Substitutions in a minibinder against a phage tail assembly protein

The site on this gammaproteobacterial phage tail assembly protein posed a problem of mixed chemistry. Its largely helical surface set aromatic rings and methionines among glutamines and charged side chains, so a binder had to cover nonpolar groups while leaving polar ones with a partner or access to water. All structures and binding effects described here were computed, not measured.

Target sequence: MMTTEITLDHPIEHNGEMINTLHMRRPKVKDMMRVQQLNAAKTAEQREAKMFINLCEITPEFLEEMDMADYFKLQQAYSGFLPSRSQLQEN

Starting binder sequence: DEFEFPENLTPEQMEELLDAMEEAREETREAFKEFFANPGSADSRELAKRVLKIFARHFELNEIYAANQ

Predicted structure:
């Protein structure tokens, strides 16, 4: 199983500890579908945040405290797991 | 929402979705590059808003793709 390590430039205090590293696991189709089903009434931005909460095993409160640049690192990590069009159409 | 793809996409709609996904992927990469190239610039707030919007669209297109697998 592959995970991507994300180092926070702006560490966050969580439960009395300073957290400076997150680990995002590779998303599967079931992860995307579960987020859609459980959060159907929300915006795409909110479902995206829920996906990161699940993949990094953090809380909504933790995510809300993240520096914006660190949040974008989560987006970059997630994008790196997604295939390009050519990879999806290899056959 | 303007960029809505129906359930059970036709082959033509799937091609359109794949094209839109690749465009969004490229826009996302360029937005990240621009944002991270000049941290703390006077325009950082507006760049951040753009990155959020561009990525949310990319995420949404991938949601649609996953729903049709």
């Amino acid at each position: 199983m592959m995970t991507t390590e994300i180092t926070l430039d702006h560490p966050i205090e969580h439960n009395g500890e300073m957290i400076n590293t997150l680990h995002m696991r590779r998303p599967k189709v079931k992860d995307m579908m579960r987020v859609q089903q459980l959060n159907a009434a929300k915006t795409a931005e909110q479902r995206e945040a829920k996906m990161f909460i699940n993949l990094c095993e953090i809380t909504p409160e933790f995510l809300e405290e993240m520096d914006m640049a660190d949040y974008f690192k989560l987006q970059q990590a997630y994008s790196g797991f997604l295939p390009s069009r050519s990879q999806l159409q290899e056959n | 929402d303007e960029f809505e793809f129906p359930e059970n996409l036709t082959p033509e709609q799937m091609e359109e979705l794949l094209d839109a996904m690749e465009e969004a992927r490229e826009e996302t990469r360029e937005a990240f590059k621009e944002f991270f190239a000049n941290p703390g610039s006077a325009d950082s707030r507006e760049l951040a808003k753009r990155v959020l919007k561009i990525f949310a669209r990319h995420f949404e297109l991938n949601e649609i793709y996953a729903a049709n697998q």

The 69-residue binder met the target with two helices. Each mutant was made from the best design so far, called the reference, and compared with it.

Leu18→Gln changed a residue of binder helix 1 that lay against target Arg85 and Gln89. Predicted affinity after the substitution was greatly reduced. No reliable bound structure emerged, but an amide may have been a poor cover for the aliphatic parts of those side chains.

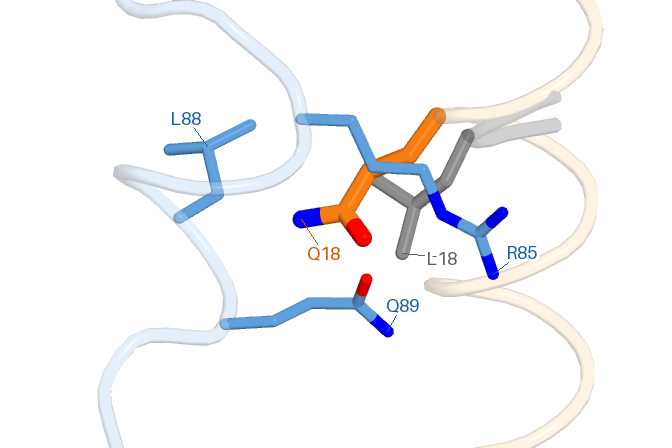
Leu18→Gln overlaid on the reference pose, with the old side chain gray, the new one orange, and target Arg85, Leu88 and Gln89 blue. Each close-up shows one of several predicted models, with close polar atoms joined by dashes; the discussion ignores those that don't recur across predictions.

Phe59→His altered a helix 2 ring that sat among target Met32, Arg47, Glu48, Met51 and Tyr78. Modelled affinity decreased sharply from the reference. The binder's placement became uncertain, perhaps because the smaller, more polar imidazole filled this pocket poorly.

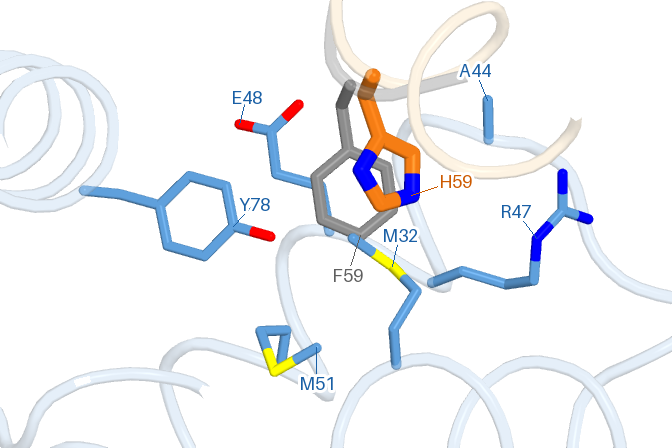
Phe59→His overlaid on the reference pose, near target Met32, Arg47, Met51 and Tyr78.

Phe55→Tyr added a hydroxyl to a helix 2 ring touching target Glu48, Phe52, Gln75 and Tyr78. Binding was expected to be diminished. The complex could not be modelled with confidence, though the hydroxyl may have lacked room or a hydrogen-bond partner.

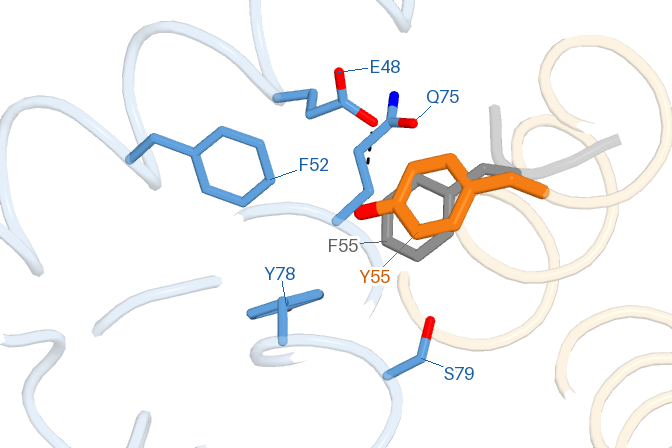
Phe55→Tyr with target Glu48, Phe52, Gln75 and Tyr78.

Glu22→Arg reversed the charge of a helix 1 residue that rested on target Arg85 and hydrogen-bonded to its backbone. Computed affinity was lower than that of the reference. The new contacts were uncertain, and repulsion between the arginines was only a tentative explanation.

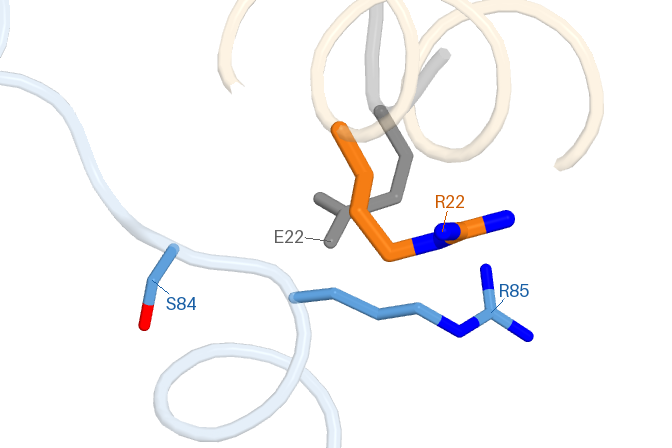
Glu22→Arg with target Ser84 and Arg85.

Phe55→Met/Ala56→Asn changed adjacent helix 2 residues, the ring beside target Phe52 and Tyr78 and the methyl against target Glu45. Predicted affinity after these substitutions was reduced. No dependable pose resulted, and the loss of the rigid ring could not be separated from the added polar bulk next to it.

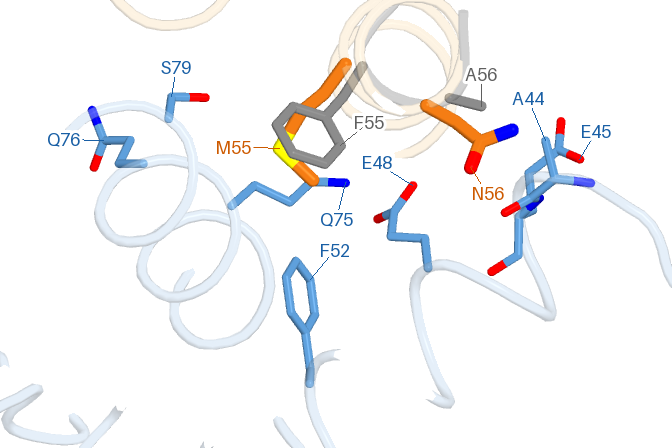
Phe55→Met/Ala56→Asn overlaid on the reference pose, near target Glu45, Glu48, Phe52 and Gln75.

Phe59→Gln put an amide in place of the ring held by target Met32, Met51, Tyr78 and their neighbors. Modelled affinity decreased steeply. The binder found no clear seat, which suggested, as with histidine, that this pocket preferred a large nonpolar face.

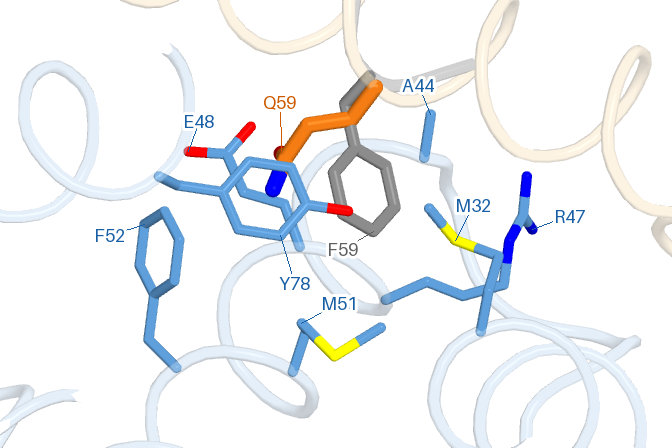
Phe59→Gln overlaid on the reference pose, near target Met32, Arg47, Met51 and Tyr78.

Arg25→Pro replaced a helix 1 residue that leaned on target Ser84. Binding was expected to be greatly diminished. The bound arrangement was unresolved. Proline lacks a backbone amide hydrogen and probably distorted the helix, so the result said little about the arginine itself.

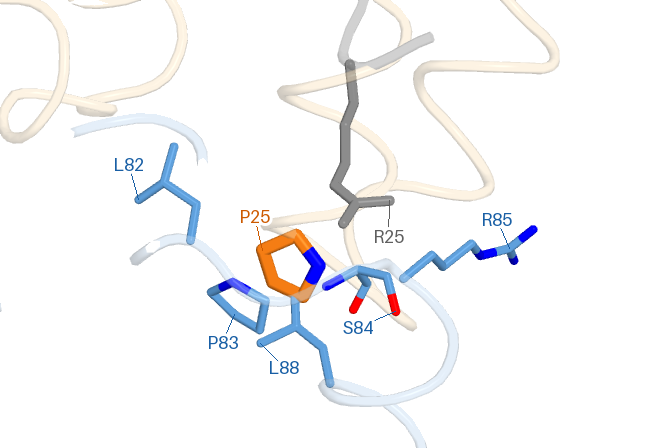
Arg25→Pro overlaid on the reference pose, near target Leu82, Pro83 and Ser84.

Phe32→Gln changed a helix 1 ring lying over target Gln75 and Gln76. Computed affinity was higher, and this mutant became the reference. Binder Gln32 hydrogen-bonded to both glutamines and still rested against target Gln76, while binder Phe36 lost touch with target Phe72. The amide probably satisfied polar groups that the ring had merely covered.

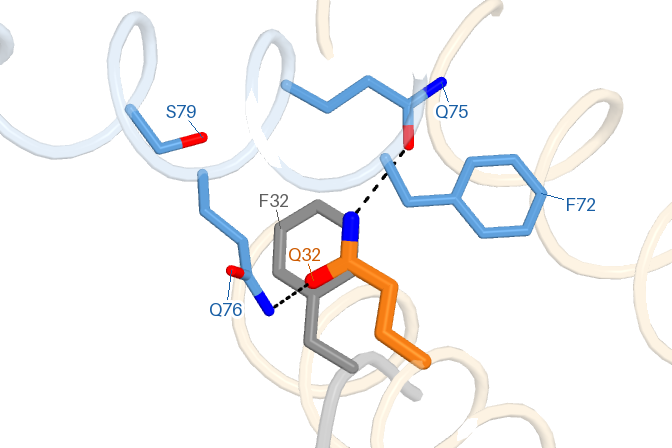
Phe32→Gln with target Phe72, Gln75 and Gln76.

Glu22→Trp/Phe59→Tyr replaced a glutamate that now only grazed target Ser84 and Arg85, along with the ring beside target Met51 and Tyr78. Predicted affinity was essentially unchanged, and the reference was kept. Binder Trp22 lay on target Arg85, and binder Tyr59 retained the phenylalanine's partners. Binder Arg25 traded a hydrogen bond to the target Leu82 backbone for contact with target Ser79. The pocket seemed to accept another six-membered aromatic ring, although opposing effects could have cancelled.

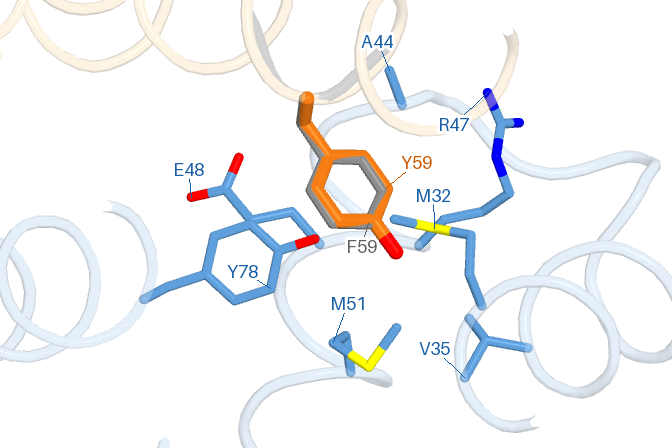
Phe59→Tyr with target Met32, Arg47, Glu48, Met51 and Tyr78.

Asp19→His/Glu22→Pro removed two helix 1 acids, the first salt-bridged to target Arg85 and the second just brushing it. Modelled affinity decreased greatly. No trustworthy complex was obtained. Loss of the salt bridge, a proline within the helix, or both could have been responsible.

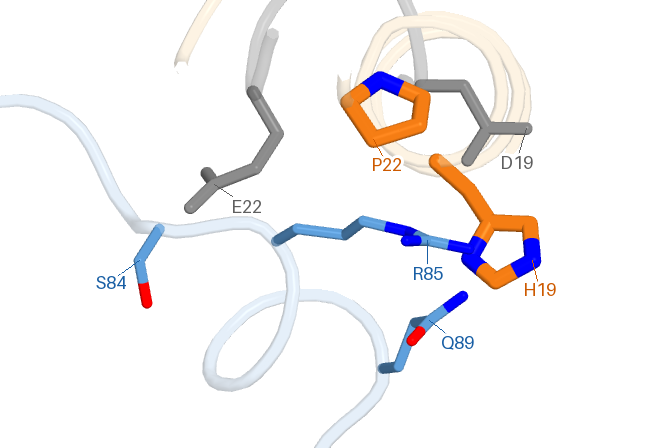
Asp19→His/Glu22→Pro overlaid on the reference pose, near target Ser84, Arg85 and Gln89.

His58→Trp enlarged a helix 2 ring that touched target Leu82. Binding was expected to be improved, and the substitution joined Gln32 in the reference. The indole kept that contact and reached target Tyr78 and Ser79, probably burying more nonpolar surface. Elsewhere, binder Arg25 met target Ser79 and binder Phe36 regained target Phe72, while binder Phe55 parted from target Phe52.

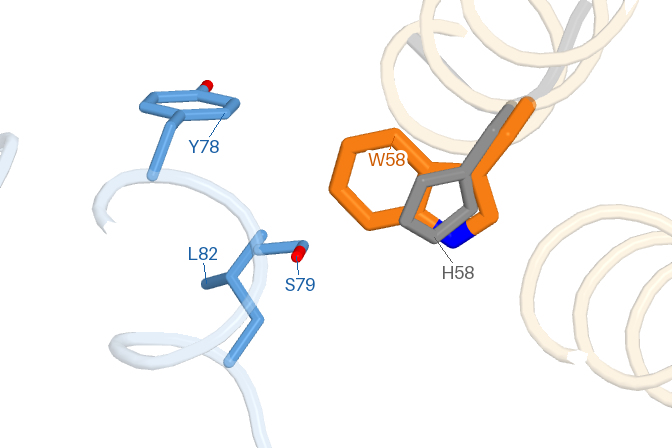
His58→Trp with target Tyr78, Ser79 and Leu82.

Ile64→Val shortened a helix 2 residue with no lasting contact to the target. Computed affinity was similar, and the reference stood. Valine also stayed clear of the interface, which probably explained the indifference.

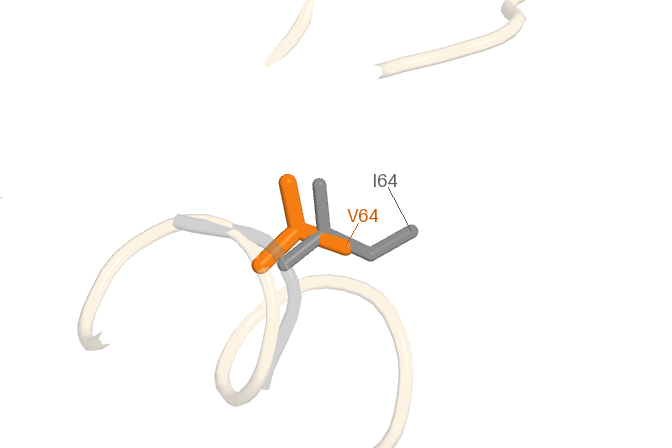
Ile64→Val, with no target residue near enough to be drawn.

Arg25→Asn replaced a side chain that by now hydrogen-bonded to the backbone of target Ser79 and Leu82 and lay against target Ser79 and Ser84. Predicted affinity was about unchanged, and arginine was retained. The asparagine scarcely reached target Ser79, but binder Glu22 gained packing and a salt bridge with target Arg85, and binder Phe55 recovered target Phe52. These gains may have compensated. The tolerance also pointed to helix distortion as the earlier problem with proline.

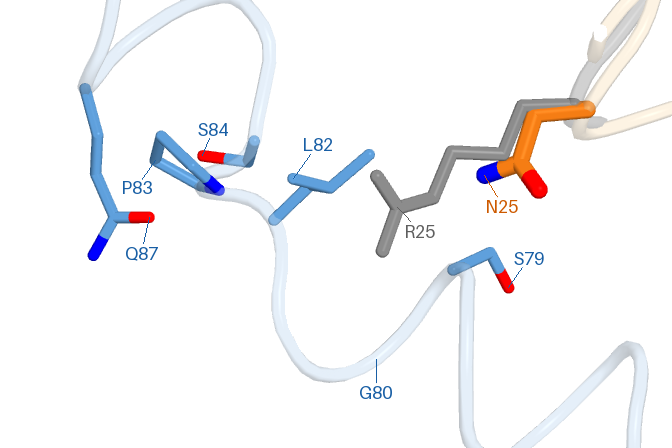
Arg25→Asn with target Ser79, Leu82 and Ser84.

Phe55→Gln/Glu63→Val changed two helix 2 residues. The ring touched target Glu48 and Gln75, while the glutamate touched target Met32 and Gln36 and formed a salt bridge with target Arg47. Binding was expected to be severely diminished. The pose was unreliable, and with aromatic packing and a charge pair removed together, neither loss could be singled out.

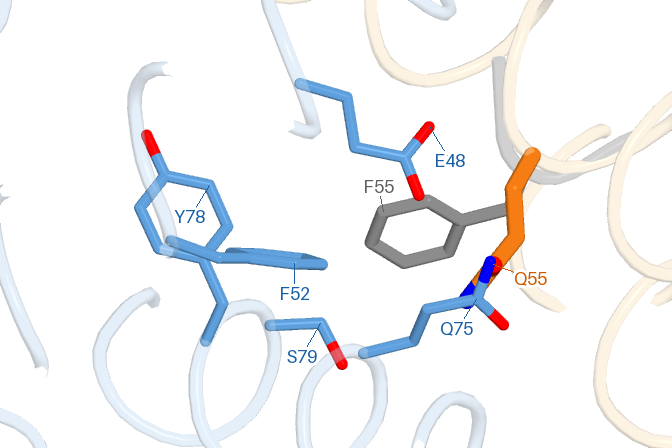
Phe55→Gln overlaid on the reference pose, near target Glu48, Phe52, Gln75 and Tyr78.

Ala56→Glu/Glu63→Asp replaced the methyl against target Glu45 and shortened the acid paired with target Arg47. Computed affinity was far lower than that of the reference. New contacts could not be assigned. The added glutamate may have been repelled by target Glu45 and Glu48, and the aspartate may have fallen short of the arginine.

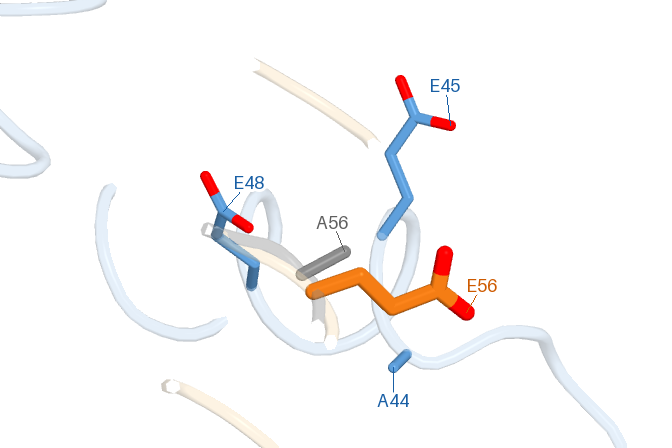
Ala56→Glu with target Ala44, Glu45 and Glu48.

Phe59→Lys exchanged the ring lying among target Arg47, Glu48, Met51 and Tyr78 for a flexible cation. Modelled affinity decreased sharply. No convincing bound structure remained. Like histidine and glutamine, lysine probably could not replace the broad nonpolar face, even with a target acid nearby.

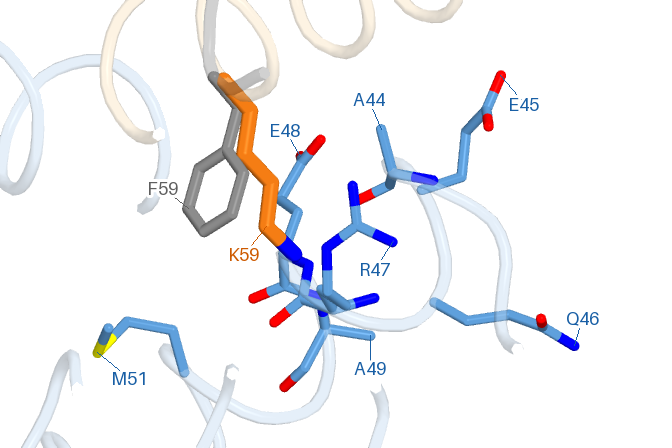
Phe59→Lys overlaid on the reference pose, near target Arg47, Glu48 and Met51.

Glu7→Thr/Pro39→Glu changed two binder loop residues, neither in persistent contact with the target. Predicted affinity was improved, and both substitutions entered the reference. Binder Thr7 made no stable contact either, and binder Glu39 sat near the like charge of target Asp67, so their own contacts did not explain the gain. Elsewhere, binder Phe3, Phe5 and Phe55 picked up target Arg47, Gln36 and Phe52, respectively, while binder Phe36 left target Phe72. Altered loop conformations may have let the binder's N-terminus settle on the target, but neither substitution was tested alone.

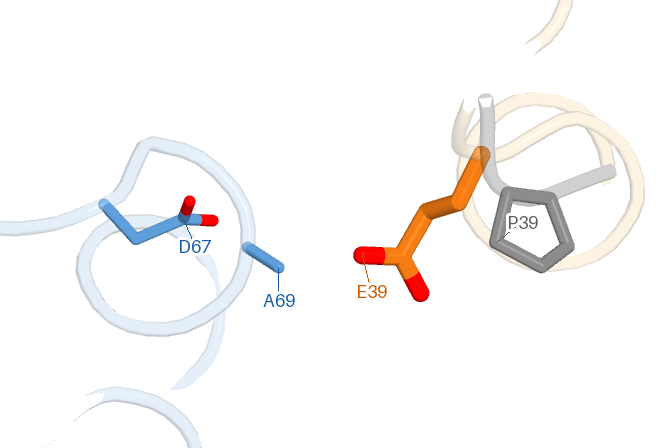
Pro39→Glu with target Asp67 and Ala69.

Phe35→Asn replaced a helix 1 ring resting on target Ala69 and Phe72. Binding was expected to be greatly diminished. The asparagine still touched target Phe72, as binder Gln32 now did, but binder Ala48 and Leu52 lost that ring and binder Phe36 lost target Ala69. Binder Phe35 therefore appeared to support a hydrophobic cluster spanning both helices.

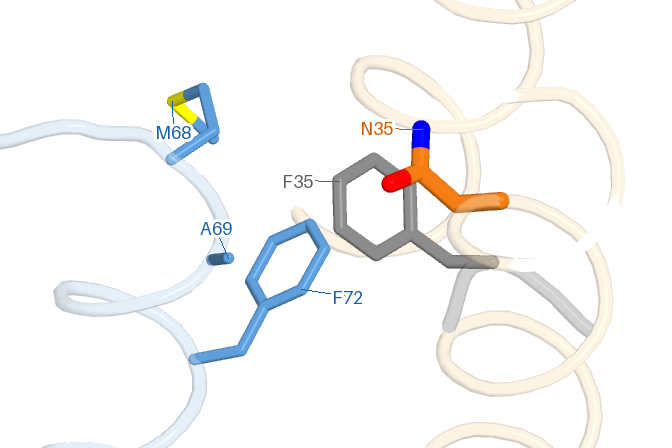
Phe35→Asn with target Met68, Ala69 and Phe72.

Glu22→Lys reversed the charge of a residue that once more lay on target Arg85 and hydrogen-bonded to its backbone. Computed affinity was similar, and glutamate was kept. The lysine only skimmed target Gln89, suggesting that the glutamate's contacts were dispensable in this reference. Positive charge alone thus seemed insufficient to explain the arginine result, which came from a different background.

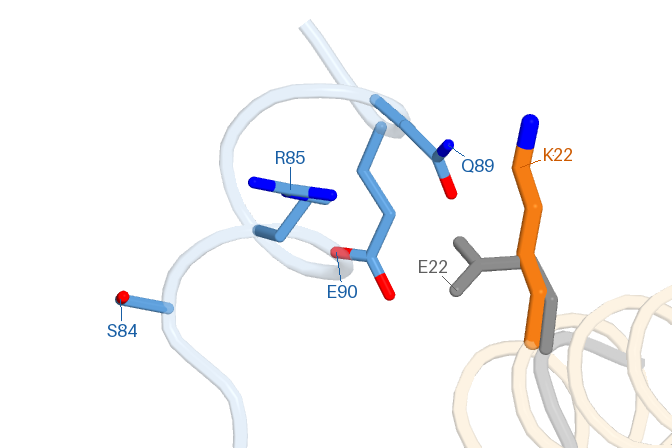
Glu22→Lys with target Ser84, Arg85, Gln89 and Glu90.

The best design overall carried Glu7→Thr/Phe32→Gln/Pro39→Glu/His58→Trp. Its predicted binding was far better than that of the starting binder, and its interface was modelled with confidence.

Final binder sequence: DEFEFPTNLTPEQMEELLDAMEEAREETREAQKEFFANEGSADSRELAKRVLKIFARWFELNEIYAANQ

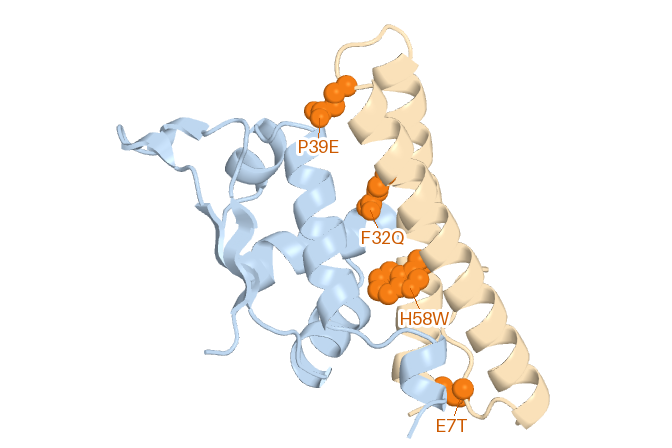
The final complex, with the target pale blue, the binder pale orange and the side chains that differ from the start as orange spheres.

Taken together, the predictions favored an aromatic core at binder positions 35, 55, 58 and 59. Phenylalanine suited position 35, against target Ala69 and Phe72, and position 55, where even tyrosine was disfavored. Tryptophan at 58 spanned target Tyr78, Ser79 and Leu82. Position 59 called for phenylalanine, or possibly tyrosine, beside target Met51 and Tyr78. At position 32, which faced target Gln75 and Gln76, a hydrogen-bonding amide was preferred to a ring.

Around that core, the favored models paired binder Glu15 and Asp19 with target Arg85, and binder Glu60 and Glu63 with target Arg47, although none of these acids was tested alone. They also kept leucine at binder position 18 and alanine at 56, the latter changed only in double mutants, and included the binder's Thr7 and Glu39 as a pair. Binder positions 22, 25 and 64 allowed some variation. The predictions argued against proline within helix 1, arginine at 22, glutamine at 18, and strongly polar or charged replacements for the rings at 35 and 59.